Substitutions in a minibinder against a DauR-like transcriptional regulator

We start with a minibinder of 79 residues and four helices. It lays its first and fourth helices against a largely hydrophobic surface of the target, a transcriptional regulator DauR-like HTH domain-containing protein.

The target sequence: MTPDHPLVEAVSPIAEALGAEILPPDQSQPGDIPLRWDGTDIAVIRLTGLEGALDHMIASIETELGAPLAEMSREKKQQAVGILESRGAFRMRKSIDDVADRMQVSRITVYNYLNTVNKT

The starting binder: PSEREMKLPISAIILEVLRQVVEQEYPPDERKRALKYIEEVRASGFKKSTIRRVIEESSPEPEIGFLMGVFLKQILKVL

Backbone model:
């Protein structure tokens, strides 16, 4: 760790939100985005795509609530949908379908959960 | 290096990362609006009111709104 690594610290929340990896520059591969400071590569960012961002959000909620989405009670599934909504998950393409599949409920059920969370 | 010298270069690098993500993830006709938002922020000199407006204006767009929010909110935090 160098004394000028504030760039990595600043980028870390972005990488977490995207499900991207921050890697040493000597592990660089085609498609990685370099982080350069004063003309020197100090890290690279490896993208997983926006599909990875949704997966990351779901994994975080499963850890937080202590169960896989599919195994949650109705109340916890509803709570998980509320958390996903607050984090912007449903702004992603096919996110309704993906959440419904992982939760083992219908798309209509996910919409019903969303309506319940948003009524206030 | 002081907090001021690190904040502007860091914000510019974050915006450049956003630009590269947009270019990698979208074909040219779909990336046009996202690139326009990015240029507005850069051209304003990272004016906070411009950044907040772009976050708000992009927010109804699905994936582009998500990307703008993630990157630009972090820029606001480090400015």
């Amino acid at each position: 760790m160098t004394p000028d690594h504030p760039l990595v610290e600043a980028v870390s929340p972005i990488a977490e939100a995207l499900g991207a990896e921050i890697l040493p520059p000597d592990q660089s591969q085609p498609g990685d985005i370099p982080l350069r400071w004063d003309g020197t590569d100090i890290a690279v960012i490896r993208l997983t795509g926006l599909e990875g961002a949704l997966d990351h959000m779901i994994a975080s909620i499963e850890t937080e609530l202590g169960a896989p989405l599919a195994e949650m009670s109705r109340e916890k599934k509803q709570q998980a949908v509320g958390i996903l909504e607050s984090r912007g998950a449903f702004r992603m393409r096919k996110s309704i379908d993906d959440v419904a599949d992982r939760m083992q409920v219908s798309r209509i059920t996910v919409y019903n959960y969303l309506n319940t969370v948003n009524k206030t | 290096p002081s907090e001021r010298e690190m904040k502007l270069p860091i914000s510019a690098i974050i915006l450049e990362v956003l630009r590269q993500v947009v270019e990698q993830e979208y074909p040219p006709d779909e990336r046009k609006r996202a690139l326009k938002y990015i240029e507005e922020v850069r051209a304003s000199g990272f004016k906070k009111s411009t950044i907040r407006r772009v976050i708000e204006e992009s927010s109804p767009e699905p994936e582009i709104g998500f990307l703008m929010g993630v990157f630009l909110k972090q820029i606001l935090k480090v400015l």

Binder helix 1 runs from the target's P6, L7 and W37 across to its I33, I45 and L47. Helix 4 covers target I14, A17, L18 and L50, and the loop leading into it meets target R91 and R93. All the structures and binding outcomes we will discuss are computed predictions, with no measurement behind them. Each step is compared with the parent sequence, meaning the best design up to that point.

We begin with V70M, in helix 4, which scores below the parent sequence. The valine rests on target I14 and A17. Methionine keeps A17 but trades I14 for L18, and elsewhere the salt bridge from binder E30 to target R93 disappears. A longer side chain may fit poorly where these helices meet, and valine stays.

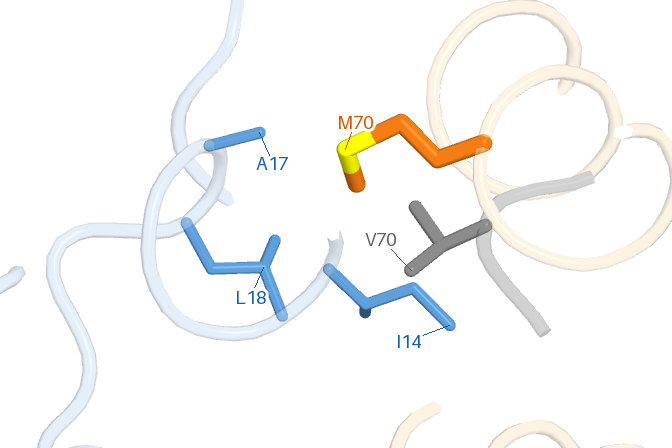
V70M beside target I14, A17 and L18, with the old side chain gray, the new one orange and target residues blue. These views use one predicted model apiece and draw its polar contacts as dashes; the discussion ignores those that don't recur across predictions.

Next, M6N in helix 1 scores level with the parent sequence and is not kept. Methionine lies against target P6 and W37, while the shorter, polar asparagine only grazes target D38. Backbone hydrogen bonds from the binder to target R91 also go, and binder E25 gains target L47. The contacts do not explain why these losses cost so little.

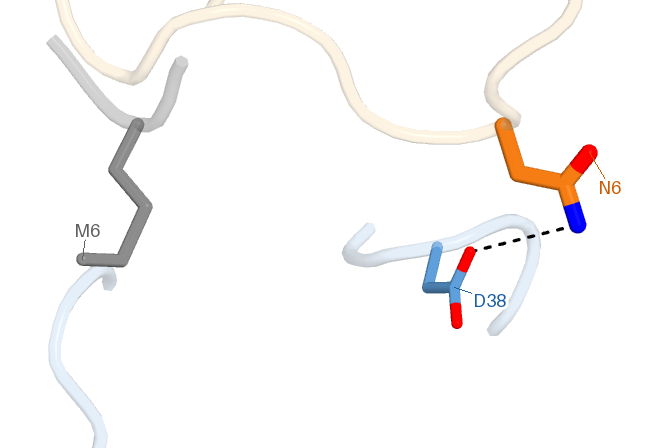
M6N near target D38, with the old binder laid onto the new pose.

S11A, I13G and P62Y together also score about the same, and we leave them behind. Binder position 11 has no lasting contact either way. Glycine gives up the isoleucine's packing against target L7 and W37, and tyrosine merely brushes target R91, where proline rested, and R93. Those contacts seem dispensable in this combination.

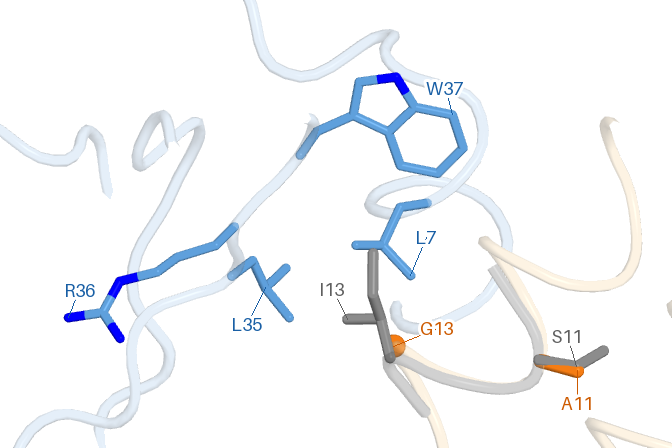
I13G and S11A with target L7, L35, R36 and W37.

Q20K scores on a par with the parent sequence and is set aside. Glutamine and lysine both lean on target I33, probably through their methylene groups, which would make the chemistry of the tip less important.

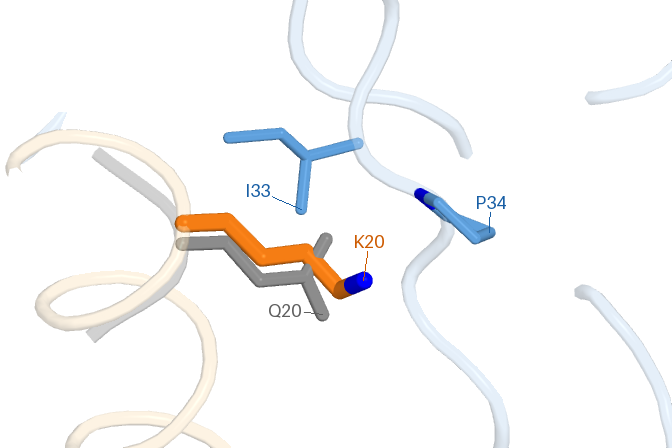
Q20K beside target I33 and P34.

Now E63D, in the loop before helix 4, scores above the parent sequence. Glutamate already has a salt bridge to target R93 and a backbone hydrogen bond with target R91. Aspartate keeps both, lets go of target M92, and adds a hydrogen bond to the backbone of R93. Being one methylene shorter plausibly places the carboxylate where it can serve both parts of that arginine. We carry D63 forward.

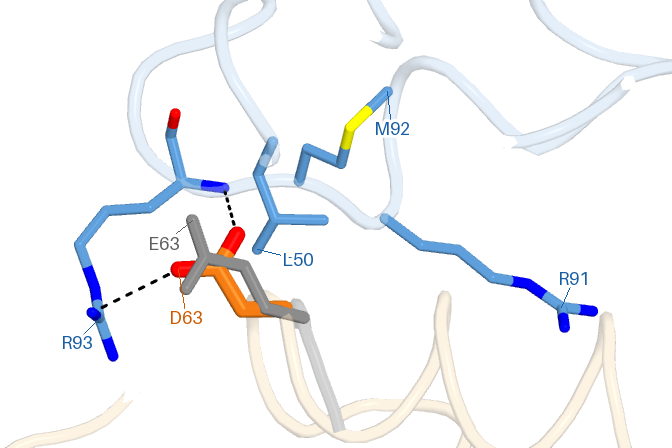
E63D among target L50, R91, M92 and R93.

M6L, I13G and S58A score even with this new parent sequence, so none is retained. Leucine covers target P6 and W37 as methionine does, a natural exchange between hydrophobic residues. Glycine again withdraws from target L7 and W37, and binder position 58 has no steady partner before or after.

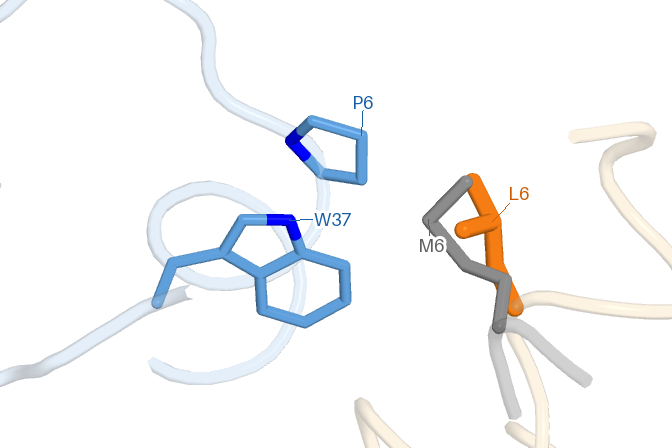
M6L against target P6 and W37.

I14F, Q20M and L67F score below the parent sequence and are dropped. The binder's I14 touches the target's own I14, and phenylalanine spreads onto target L7, A10 and V11 as well. F67 adds target L18 to L50, while M20 stays on target I33. Binder V17, however, loses target I45. The rings may be wedging the surfaces apart, though no substitution is tested alone here.

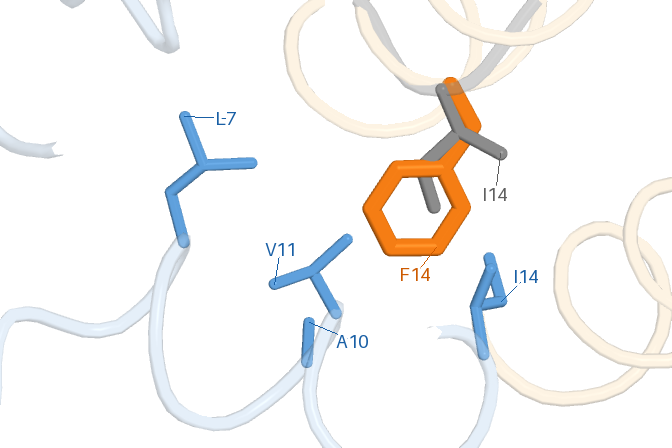
I14F with target L7, A10, V11 and I14.

With I10V, L67Y and V78M, the design scores much as before, and the parent sequence stands. The smaller V10 retains target W37 but loses P6 and L7. Y67 reaches target L18 as well as L50, and M78 settles onto target A10, which valine hardly reached. So an aromatic ring at binder position 67 can be accommodated, at least in this company.

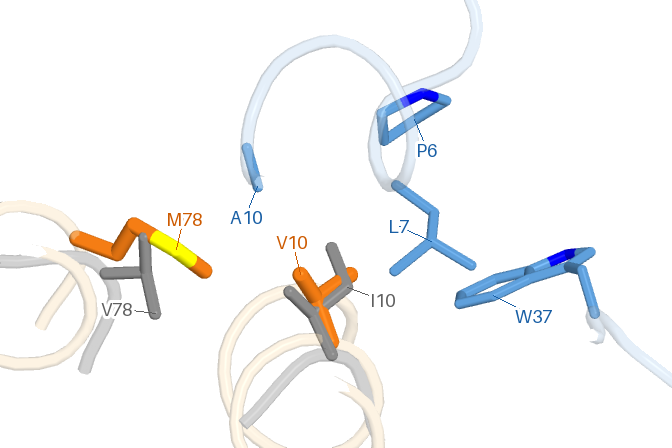
I10V and V78M with target P6, L7, A10 and W37.

E25F, at the end of helix 1, scores level and is not adopted. Glutamate skims target L47, G49 and L50, whereas phenylalanine lies properly against L47 and G49. The added hydrophobic contact brings no predicted benefit.

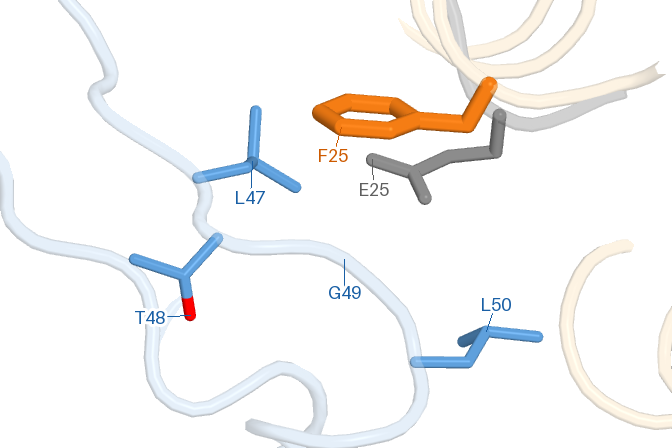
E25F beside target L47, T48, G49 and L50.

The next step combines P9E, Y26L and D63Y, and it scores above the parent sequence. E9 keeps the proline's contact with target W37, but brings a negative charge near target D38. L26, like the tyrosine it replaces, scarcely meets target L50. Y63 exchanges the aspartate's hydrogen bonds and salt bridge for packing across target L50, M92 and R93.

Meanwhile, binder Q24 and E25 close onto target L47, and E25 hydrogen bonds to the backbone of target L50. Better seating of helix 1 might outweigh the polar losses, but we cannot credit any single substitution. All three go forward.

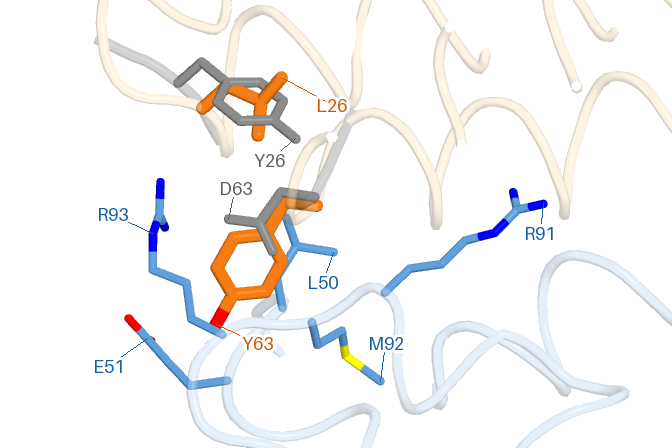
D63Y and Y26L with target L50, E51, R91, M92 and R93.

E25D, Y63D and G69L then score above that parent sequence. The restored aspartate recovers its backbone hydrogen bonds with target R91 and R93, along with the salt bridge. Leucine gives binder position 69 a side chain to lay against R91, which binder F66 now contacts too, and it generally suits a helix better than glycine. D25 still touches target L50, but without the hydrogen bond or the contact with L47. The gain probably arises around the arginines, although the substitutions are not separated. We keep all three.

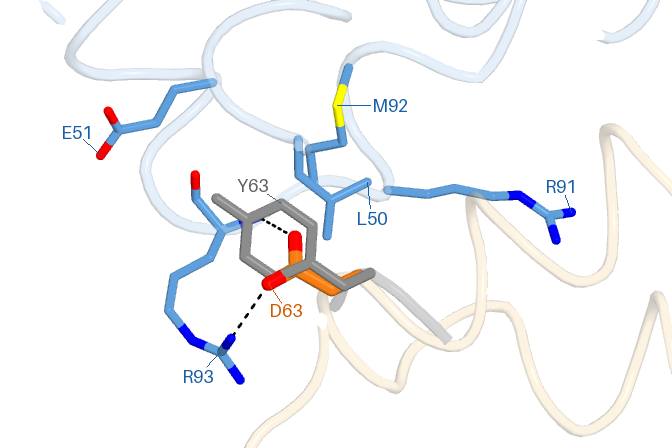
Y63D with target L50, E51, R91, M92 and R93.

L69Y scores about the same as the parent sequence. Where leucine meets only target R91, tyrosine also covers S86, R87 and G88 and hydrogen bonds to the backbone of S86. Perhaps leucine already supplies what is useful here, and it remains in place.

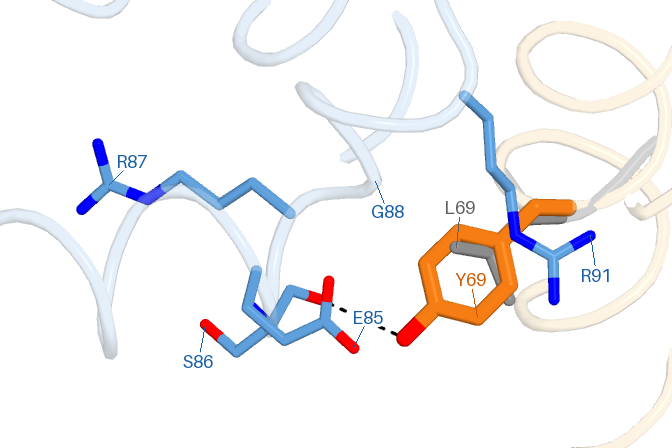
L69Y with target E85, S86, R87, G88 and R91.

Q20L, E30Q and S59Q score below the parent sequence and are discarded. L20 maintains the contact with target I33, and Q59 sits more fully against target R91 than serine does. Q30, being neutral, cannot make the glutamate's salt bridge from helix 2 to target R93. That loss is the likeliest cause, though we only see it within a group.

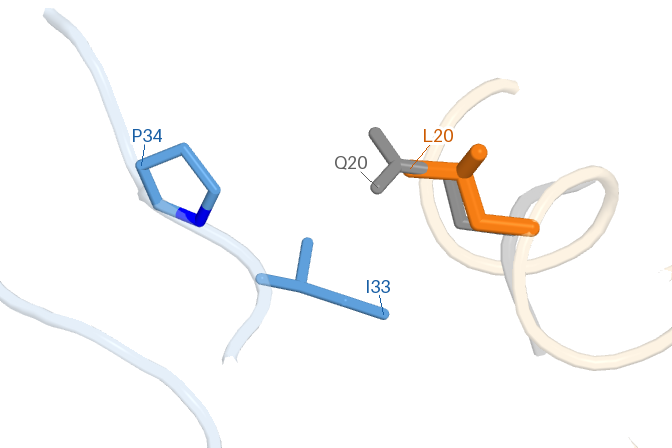
Q20L beside target I33 and P34.

I13F, V17E and E30Q score far below the parent sequence, which stays as it is. F13 preserves the contacts with target L7 and W37, and Q30 again forfeits the salt bridge. E17 puts a carboxylate where valine fitted against target I33 and I45, and it loses I45. Binder Q24 also loses its hydrogen bond to the backbone of target G31. Taking a charge out of water and placing it among hydrophobic residues is costly, which could explain the larger fall.

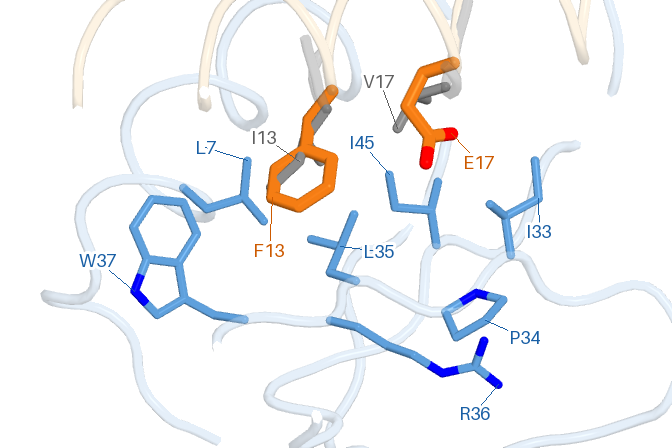
I13F and V17E with target L7, I33, W37 and I45.

Q20A, P62E and V70L likewise score far below, and none is kept. Alanine still reaches target I33, and E62 adds a salt bridge to target R93, where proline simply rested. L70 extends beyond target I14 and A17 to L18. Despite some new contacts elsewhere, binder I14 parts from target I14, and the hydrogen bonds from binder Q24 to target G31 and from binder D63 to target R91 break. Either the bulkier leucine or the loss of the loop's rigid proline could be shifting the binder.

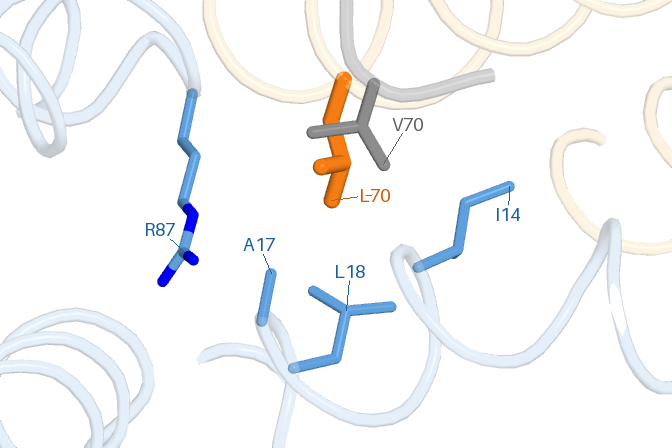
V70L with target I14, A17, L18 and R87.

I13G, D25E and V70L score below the parent sequence and are not carried on. Glycine sheds the packing on target L7 and W37, as it did in earlier neutral steps. E25 reaches target L47 and G49 and the backbone of L50, but approaches the like charge of target E51. L70 again adds target L18, and again binder I14 separates from target I14. Taken with V70M, this suggests that position 70 has little spare room.

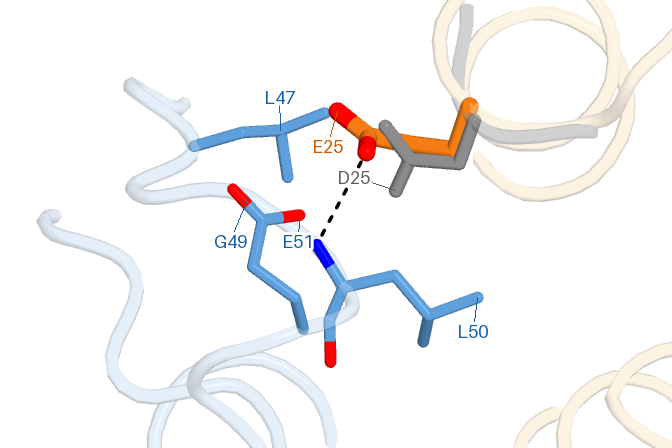
D25E with target L47, G49, L50 and E51.

E9L, K73F and V78L score level with the parent sequence, which we retain. L9 stays on target W37 and removes the charge beside target D38. F73 and L78 lose their predecessors' faint contacts with target S86 and A10, respectively. These positions appear peripheral, with little to gain from added hydrophobicity.

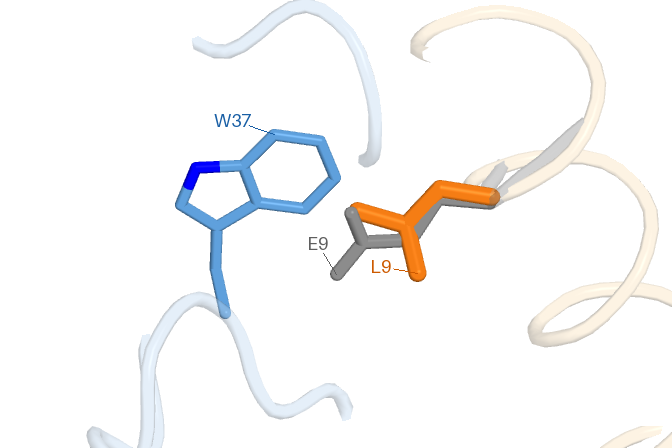
E9L against target W37.

The best design overall is therefore the one reached with E25D, Y63D and G69L. It differs from the start by P9E, E25D, Y26L, E63D and G69L, scores far above it, and has a confidently predicted interface.

Its sequence: PSEREMKLEISAIILEVLRQVVEQDLPPDERKRALKYIEEVRASGFKKSTIRRVIEESSPEPDIGFLMLVFLKQILKVL

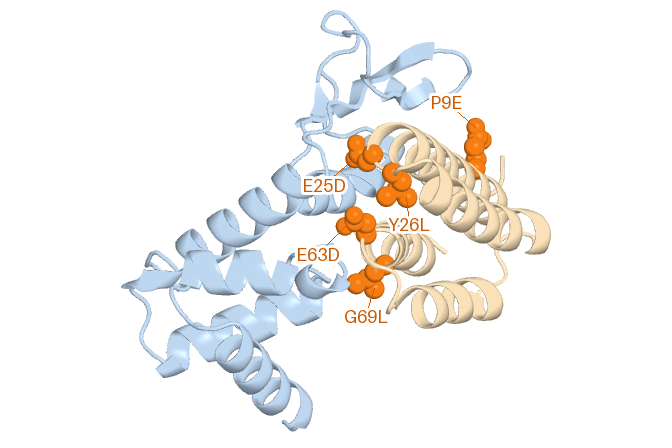
The whole final complex, with the target pale blue, the binder pale orange and side chains that differ from the start as orange spheres.

So what does this target want from a binder? The predictions favor a closely fitted hydrophobic center, with binder V17 on target I33 and I45, V70 on target I14 and A17, and binder I14 against target I14. Binder F66 and F71, never varied here, fill out that surface. At the target's arginines, they favor acidic partners for R93, with glutamate at binder position 30 and aspartate over glutamate at 63, although tyrosine at 63 also appears in an improved design. Leucine or tyrosine at binder position 69 serves equally well against target R91.

The predictions argue against a longer side chain at binder position 70. From grouped substitutions, and so with less certainty, they also argue against a charge at 17, an aromatic ring at 14 and removing the charge at 30. Positions 6, 9, 13 and 25 look more forgiving. On this surface, a larger side chain that touches more of the target often brings no gain in predicted binding, especially when its neighbors lose their own contacts.